# Shaping an antibody against a DNA ligase BRCT domain

Target, the BRCT domain of DNA ligase from Mycoplasma capricolum subsp. capricolum: NSDSIIANKTFVITGTLTRPREEFKTLIENNAGKISGSISKQTDYLLAGNNVGSKLEKAKKLGVIIIDEQQFFDLLKSEKG

Starting antibody Fv: VH: QVQLQETGGGLVQPGGSMKISCVTSGFTLSSSDMSWVRQSPGKGLEWVAEIYTKSLGGTTYYAPSVKGRFTVSRDDSQNMVYLQMNNLRAEDTGIYYCAQKSLLGLSLGYWGQGTTVTVSS VL: DIVLTQTPLTLPVSPGQRATISCRASQSVEVYTKKFLNWYQQKPGQPPKLLVHAGSNLASGVPARFSGSGSGTDFTLTIHPVEPEDFATYYCQQVYDTPYTFGGGTKLEIK

In silico complex, binder last:
Amino acid sequence: NSDSIIANKTFVITGTLTRPREEFKTLIENNAGKISGSISKQTDYLLAGNNVGSKLEKAKKLGVIIIDEQQFFDLLKSEKG
Amino acid sequence: QVQLQETGGGLVQPGGSMKISCVTSGFTLSSSDMSWVRQSPGKGLEWVAEIYTKSLGGTTYYAPSVKGRFTVSRDDSQNMVYLQMNNLRAEDTGIYYCAQKSLLGLSLGYWGQGTTVTVSS
Amino acid sequence: DIVLTQTPLTLPVSPGQRATISCRASQSVEVYTKKFLNWYQQKPGQPPKLLVHAGSNLASGVPARFSGSGSGTDFTLTIHPVEPEDFATYYCQQVYDTPYTFGGGTKLEIK
């Protein structure tokens, strides 16, 4: 859905999630979002599960918005203003 | 309807302690990151602290001016966020707001009305 | 700490006119195309209210007469046309690095 609030936003998925990562990747891509394997300054969101280690601090230093699973679903429900 | 209400402010002497609270309703606190911001005539708006969701480890961050003296905490089952303030100084005087962090642009989307903390002899 | 300097401190305007408020950061608050700069409105006796996030995105319910623009170190909030309810103080905030500092404010006053 190219009208989604996450359209053209880049996500990194890290840590252990309660659902398969492929479900999250599919949701992101179906809404015109992008997936990256590593956090960079171009990353918009870090979707974090358990066991994230040092990636949280790295994301914060790079200005990446850190979200958990529920926050990700809340974001998908949001409408572009 | 999203509502945030700060309580617990008042007059306190330098070196004293005070705990202020933020009562929330109209949104799911357990899935919300929360912040404290204060405002004074001398310093304007000043970001104080933030706390992430419990699923993100309940991780906290503090402004250098308060680090080591202030502790932010949350009780999601009671819809409460707290700010414990120790070793208070005159420069801590101000209106303290709690705010809900937006998932957009690291912004503060909803703010409470604030509670006044006055640190004076 | 990143210092945000707002100009002017006080901006007298008449309803119907254009108001332009500037926020200059002591270092860039932009990474590639991501802008780490938000704008808030505050009326007396009220908390701040979010107007703009990420440089140019209007928050929900904010009228289209508000717009944010700029890049790097220089950002602008524009109000056109100014309505009577817009007389308030406006603050920019950087969210590039902690502590997330605010500008000193610009008071929009009736001329």

The site centres on a hydrophobic target strand, Ile65 to Ile67, followed by Asp68. Around it lie a helix bearing Glu57 and Lys60, another bearing Gln70, Gln71, Asp74 and Leu75, and a loop from Lys41 to Asp44.

Antibody residues are marked HC (heavy chain) or LC (light chain), and unmarked residues are the target's. Numbering runs sequentially along each chain. Each variant is made from, and compared with, the best design so far, called the template. All structures and binding effects here are predicted by computer, not measured in a laboratory.

## 1. HC L104P / LC F36Y

Problem: HC Leu104 in CDR-H3 rests against Ile5, and LC Phe36 in CDR-L1 against Gly63. What happens with proline and tyrosine in their places?

Solution: Predicted affinity is far lower, and no reliable pose emerges. Proline may distort the loop, or the added hydroxyl may crowd the target's backbone.

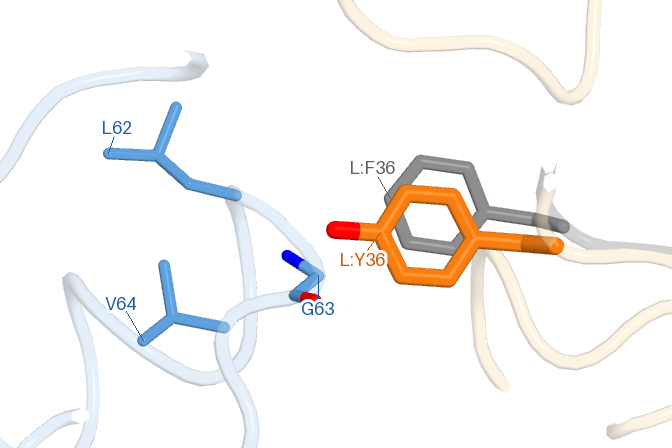
LC F36Y is laid onto the template's pose near Leu62, Gly63 and Val64, with the old side chain gray, the new one orange and target residues blue. These views use one predicted model apiece and draw its polar contacts as dashes; a bond that most other predictions lack is treated as absent in the text.

## 2. HC L106N / LC Y96L

Problem: HC Leu106 in CDR-H3 contacts Ile65, while LC Tyr96 in CDR-L3 has no steady partner. How do asparagine and leucine compare?

Solution: The pair is expected to help, and this variant becomes the template. HC Asn106 still meets Ile65, and LC Leu96 grazes Lys60 and Gly63. Elsewhere, HC Tyr52 gains a hydrogen bond to Lys60 and LC Lys34 settles against Thr43. The benefit may therefore be indirect, and either substitution could be responsible.

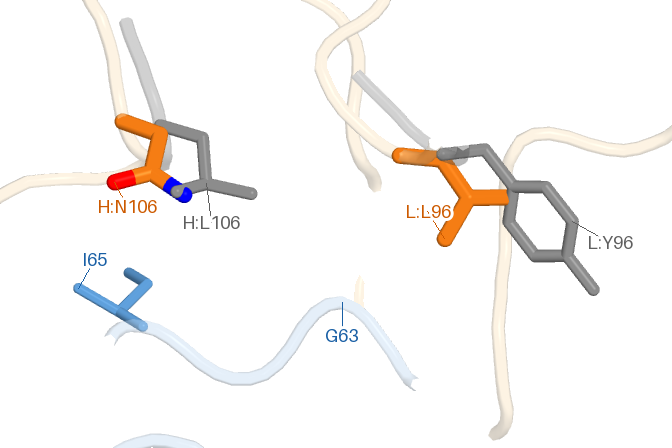
HC L106N / LC Y96L is shown with Gly63 and Ile65.

## 3. LC Y32L / LC L96K

Problem: LC Tyr32 in CDR-L1 lies against Lys41 and Gln42, and LC Leu96 skims Lys60 and Gly63. What do leucine and lysine do here?

Solution: The variant is far inferior by the score and cannot be placed with confidence. Repulsion between LC Lys96 and Lys60 is a plausible cause.

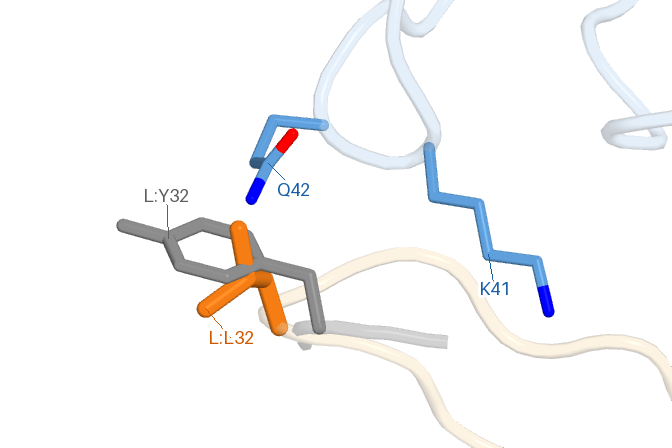
LC Y32L is shown beside Lys41 and Gln42.

## 4. HC S31R / HC Y52M

Problem: HC Ser31 in CDR-H1 touches Gln70 and hydrogen-bonds to Asp74, with a backbone hydrogen bond to Gln71. HC Tyr52 in CDR-H2 bonds to Lys60 and covers Ile66. How do arginine and methionine fare?

Solution: Predicted affinity is lower. HC Arg31 forms a salt bridge with Asp74 and a hydrogen bond to Gln70. HC Met52 keeps Ile66 but loses the bond to Lys60, which now has HC Lys101 close by. Poorer surroundings for Lys60 may outweigh the new salt bridge.

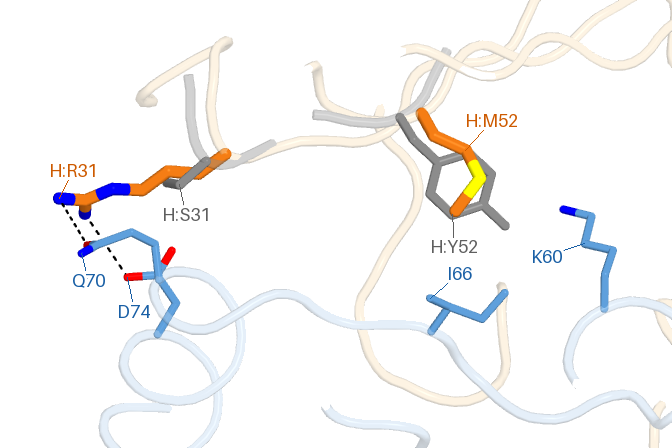
HC S31R / HC Y52M appears with Lys60, Ile66, Gln70 and Asp74.

## 5. HC E50S / LC L58V

Problem: HC Glu50 in CDR-H2 forms a salt bridge with Lys60, and LC Leu58 in CDR-L2 just reaches Gly81. What follows from serine and valine?

Solution: The pair is expected to hurt badly, and the pose is uncertain. Serine cannot balance the charge on Lys60, which probably matters more than the marginal Gly81 contact.

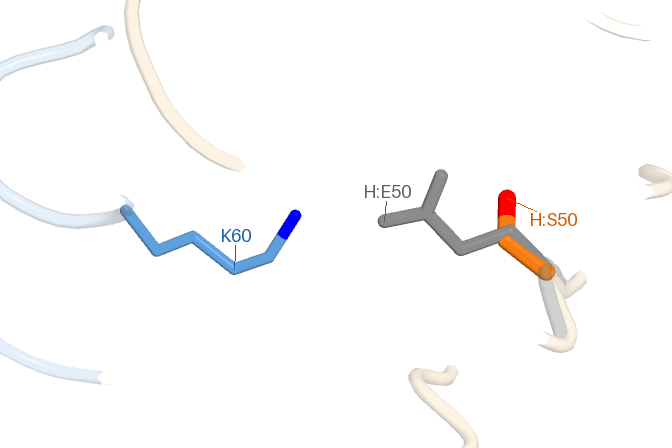
HC E50S is overlaid on the template's pose beside Lys60.

## 6. HC L104Y / LC Y32K

Problem: HC Leu104 touches Ile5, and LC Tyr32 touches Lys41 and Gln42. What if they become tyrosine and lysine?

Solution: This variant is inferior by the score. HC Tyr104 keeps Ile5, reaches Leu75 and hydrogen-bonds to Ser78, while LC Lys32 retains only Gln42. HC Ser31 loses its bond to Asp74, LC Lys34 loses its packing against Thr43, and HC Lys101 nears the like-charged Lys60. Local gains seem to be outweighed by disturbances elsewhere.

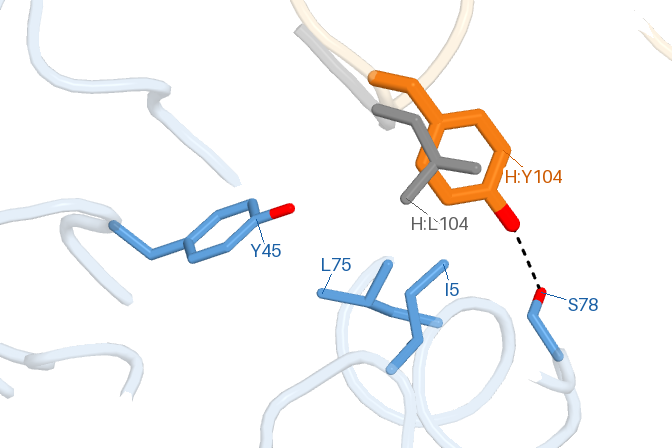
HC L104Y is drawn with Ile5, Tyr45, Leu75 and Ser78.

## 7. HC S32T / HC Y52H

Problem: HC Ser32 in CDR-H1 brushes Gln71, and HC Tyr52 engages Lys60 and Ile66. How do threonine and histidine serve?

Solution: Predicted affinity is much lower, with no dependable pose. The shorter histidine may be unable to span both partners, though threonine's extra methyl could also contribute.

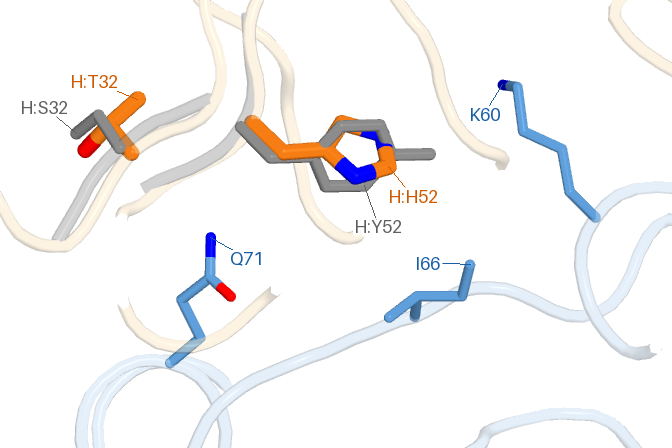
HC S32T / HC Y52H is laid onto the template's pose near Lys60, Ile66 and Gln71.

## 8. HC L56K / LC K34H

Problem: HC Leu56 in CDR-H2 sits on Ile66, Ile67 and Asp68. LC Lys34 in CDR-L1 bonds to the backbone of Lys41 and Thr43 and lies along Thr43 and Asp44. What do lysine and histidine bring?

Solution: They are expected to hurt greatly, and no clear binding mode remains. Charge on the hydrophobic strand is probably costly, and histidine may lack the reach to bond with the loop's backbone.

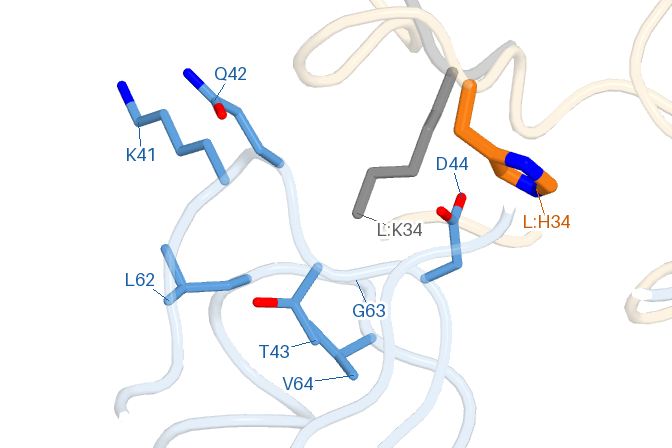
LC K34H is overlaid on the template's pose among Lys41 to Asp44 and Leu62 to Val64.

## 9. HC S55H / HC G105V

Problem: HC Ser55 in CDR-H2 touches and hydrogen-bonds to Asp68, while HC Gly105 in CDR-H3 grazes Ile65. What is the effect of enlarging both?

Solution: By the score, the result is far inferior. HC His55 touches Asp68 without the hydrogen bond, HC Val105 still only grazes Ile65, and LC Lys34 loses its packing against Thr43. Crowding or strain in CDR-H3 may matter more than the missing bond.

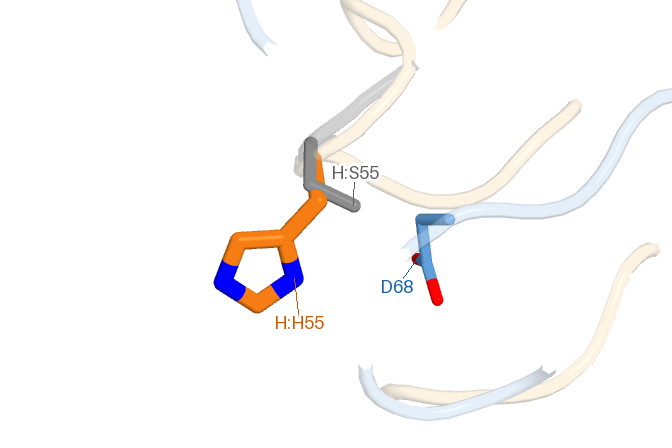
HC S55H is shown beside Asp68.

## 10. LC L58N / LC Y100R

Problem: LC Leu58 has a faint contact with Gly81, and LC Tyr100 in CDR-L3 hydrogen-bonds to Lys60. Where do asparagine and arginine take the design?

Solution: Predicted affinity is far lower, and the complex has no trustworthy pose. Arginine puts a positive charge where Lys60 had a hydrogen-bond acceptor, so repulsion is likely.

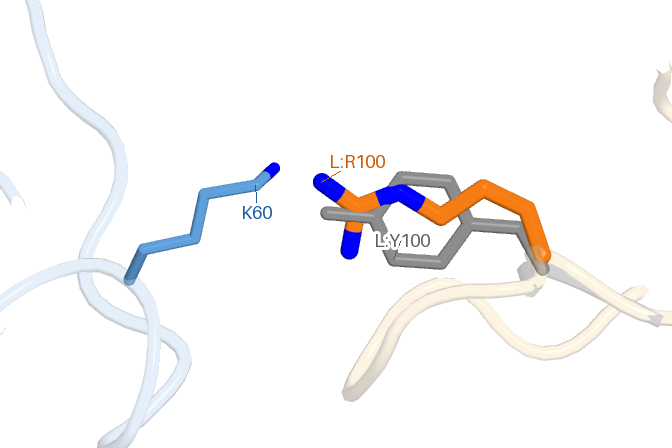
LC Y100R is laid onto the template's pose next to Lys60.

## 11. HC E50A / LC L58D

Problem: HC Glu50 pairs with Lys60, and LC Leu58 skims Gly81. What if the first loses its negative charge and the second acquires one?

Solution: The variant is greatly inferior by the score, and its placement is uncertain. Losing the salt bridge is again the likely cause, although both variants that remove it also alter LC Leu58.

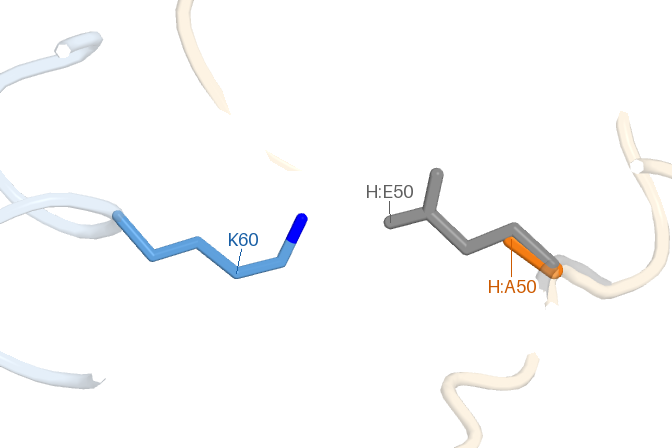
HC E50A is overlaid on the template's pose near Lys60.

## 12. HC S31K / HC L56F

Problem: HC Ser31 meets Gln70, Gln71 and Asp74, and HC Leu56 covers Ile66 to Asp68. How do lysine and phenylalanine suit these surfaces?

Solution: The substitutions are expected to hurt severely, leaving no reliable pose. Phenylalanine stays hydrophobic but may be the wrong shape for the strand, and lysine may disrupt serine's short-range bonding.

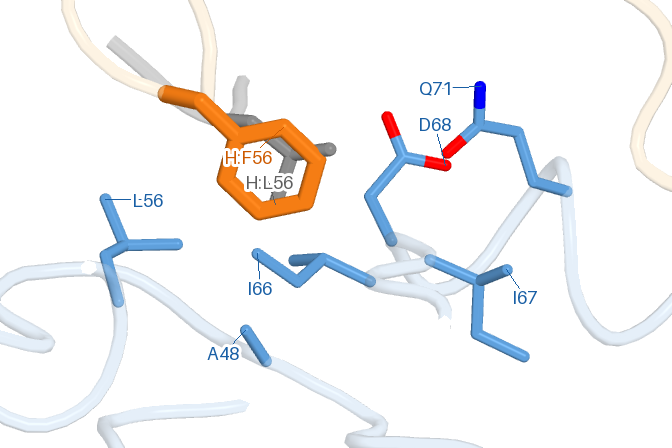
HC L56F is drawn with the target's Ala48, Leu56, Ile66 to Asp68 and Gln71.

## 13. LC V31A / LC F36L

Problem: In CDR-L1, LC Val31 leans on Lys41 and LC Phe36 on Gly63. What happens when both shrink?

Solution: Predicted affinity is higher, and this variant becomes the template. LC Ala31 keeps Lys41, while LC Leu36 only brushes Gly63. LC Lys34 gains hydrogen bonds to the backbone of Leu62 and Gly63, suggesting that one or both smaller neighbours let it seat better.

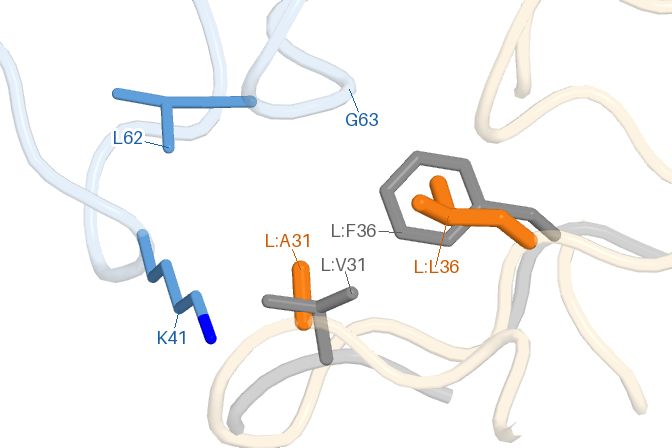
LC V31A / LC F36L appears with Lys41, Leu62 and Gly63.

## 14. HC S31E / HC S32D

Problem: HC Ser31 contacts Gln70, Gln71 and Asp74, and HC Ser32 just reaches Gln71. How does this helix receive two acidic side chains?

Solution: Predicted affinity is much lower, and no convincing pose is found. The new carboxylates are probably repelled by Asp74 and Asp68.

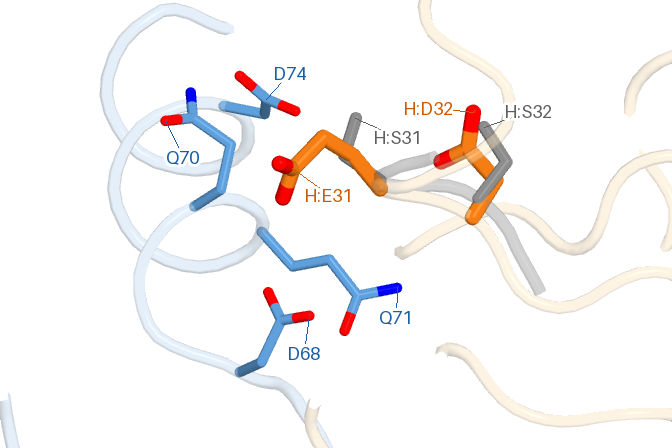
HC S31E / HC S32D is laid onto the template's pose near Asp68, Gln70, Gln71 and Asp74.

## 15. HC Y52E / HC L103Q

Problem: HC Tyr52 engages Lys60 and Ile66. HC Leu103 in CDR-H3 nestles against Gln71, Asp74 and Leu75, with a backbone hydrogen bond to Tyr45. What do glutamate and glutamine change?

Solution: The variant is far inferior by the score and lacks a dependable pose. Glutamate could in principle pair with Lys60, but both substitutions give up nonpolar surface that probably serves to cover Ile66 and Leu75.

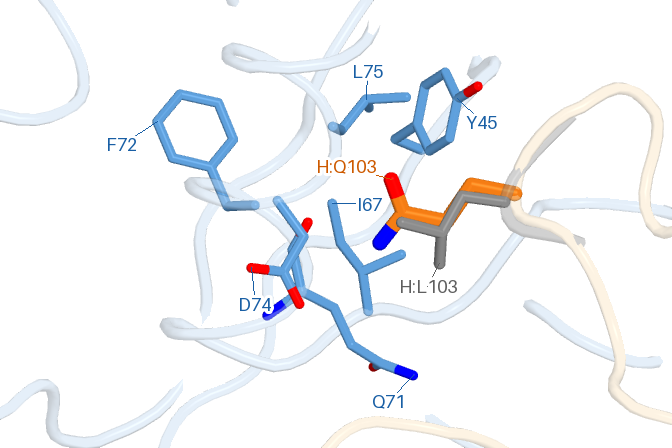
HC L103Q is overlaid on the template's pose with Tyr45, Gln71, Asp74, Leu75 and their neighbours.

## 16. LC E30Q / LC Y32G

Problem: LC Glu30 in CDR-L1 has no lasting target contact, while LC Tyr32 rests on Lys41 and Gln42. What comes of removing both the charge and the ring?

Solution: Predicted affinity is essentially unchanged, so the template stays. LC Gln30 also lacks a steady partner, and LC Gly32 scarcely reaches Lys41 and Gln42. The ring appears dispensable, unless the two substitutions offset each other.

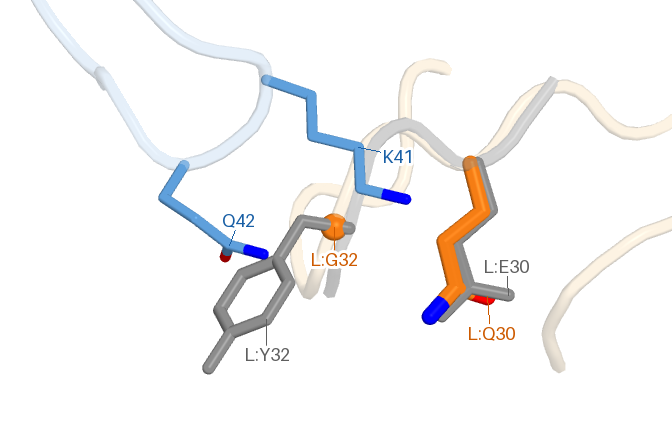
LC E30Q / LC Y32G is shown with Lys41 and Gln42.

## 17. HC L56S / LC L96E

Problem: HC Leu56 covers Ile66 to Asp68, and LC Leu96 grazes Lys60 and Gly63. How do serine and glutamate perform?

Solution: They are expected to hurt a great deal. HC Ser56 makes only glancing contacts around the strand, and LC Glu96 brushes Lys60 and Lys61 without a salt bridge. HC Ser55 gains a bond to Asp68, but hydrogen bonds vanish between HC Ser31 and Asp74, HC Asp33 and Gln71, and LC Lys34 and Leu62. Losing a hydrophobic anchor may loosen the whole interface.

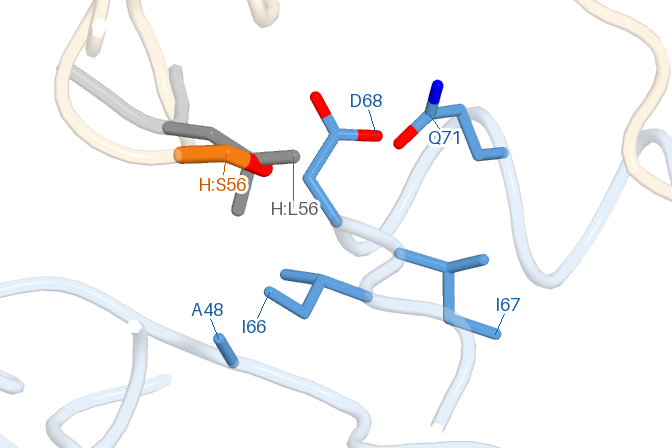
HC L56S is drawn with Ala48, Ile66 to Asp68 and Gln71.

## 18. LC A31I / LC L96Y

Problem: LC Ala31 touches Lys41, and LC Leu96 skims Lys60 and Gly63. What do isoleucine and a restored tyrosine do?

Solution: The variant is about level by the score, and the template stays. LC Ile31 adds Leu62, while LC Tyr96 only brushes Lys60. HC Ser55 bonds to Asp68, HC Tyr61 meets the target's Leu56 and LC Leu36 closes on Gly63, but LC Lys34 loses its packing against Thr43 and Asp44. Gains and losses appear to cancel.

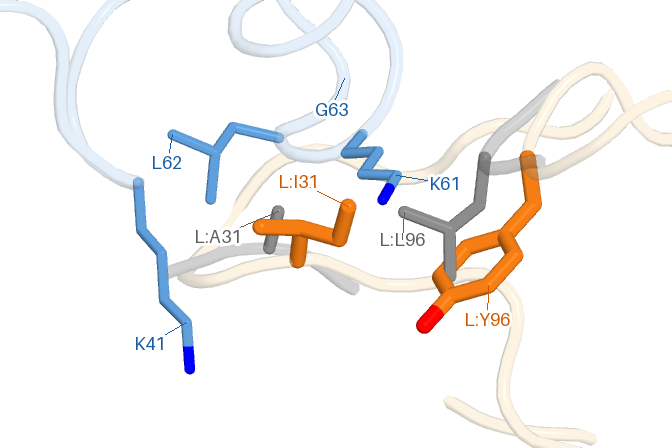
LC A31I / LC L96Y appears with Lys41, Lys61, Leu62 and Gly63.

## What this target wants

The best design is variant 13, carrying HC L106N / LC V31A / LC F36L / LC Y96L. Its modelled interface is confident, and its predicted affinity is far higher than the starting antibody's.

Final design: VH: QVQLQETGGGLVQPGGSMKISCVTSGFTLSSSDMSWVRQSPGKGLEWVAEIYTKSLGGTTYYAPSVKGRFTVSRDDSQNMVYLQMNNLRAEDTGIYYCAQKSLLGNSLGYWGQGTTVTVSS VL: DIVLTQTPLTLPVSPGQRATISCRASQSVEAYTKKLLNWYQQKPGQPPKLLVHAGSNLASGVPARFSGSGSGTDFTLTIHPVEPEDFATYYCQQVLDTPYTFGGGTKLEIK

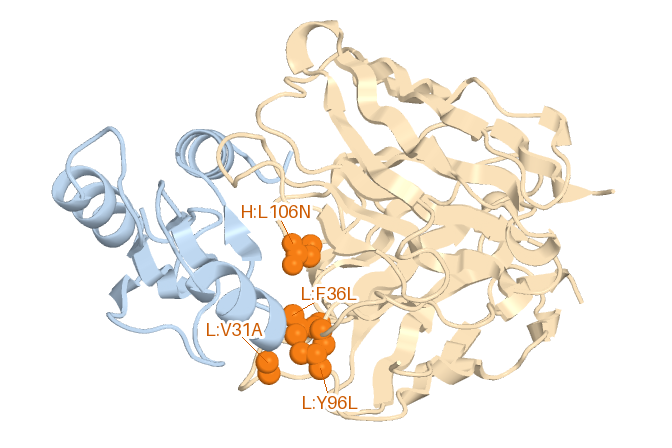
The final complex shows the target in pale blue and the antibody in pale orange, with side chains that differ from the start as orange spheres.

Because substitutions come in pairs, the role of each position is an inference. The predictions favor surrounding Lys60 with an acid and hydrogen-bonding aromatics: HC Glu50, HC Tyr52 and LC Tyr100, with the framework's HC Tyr61 alongside bonding to Glu57. They favor aliphatic packing from HC Leu56 on the strand, HC Leu103 on Leu75 and HC Leu104 on Ile5. Compact polar residues, HC Ser31, HC Asp33, HC Thr53 and HC Ser55, suit Asp68, Gln71 and Asp74.

In the light chain, the predictions favor LC Lys34 with room to reach the target's backbone. LC positions 31, 32 and 96 tolerate some changes of size, though every variant placing a charge at LC 32 or 96 fares worse.

They argue against new positive charge near Lys60, acids at HC 31 and 32, replacing HC Tyr52 or HC Leu56, and proline or added bulk at HC 104 and 105. An extra contact is expected to help only when it costs the rest of the interface little.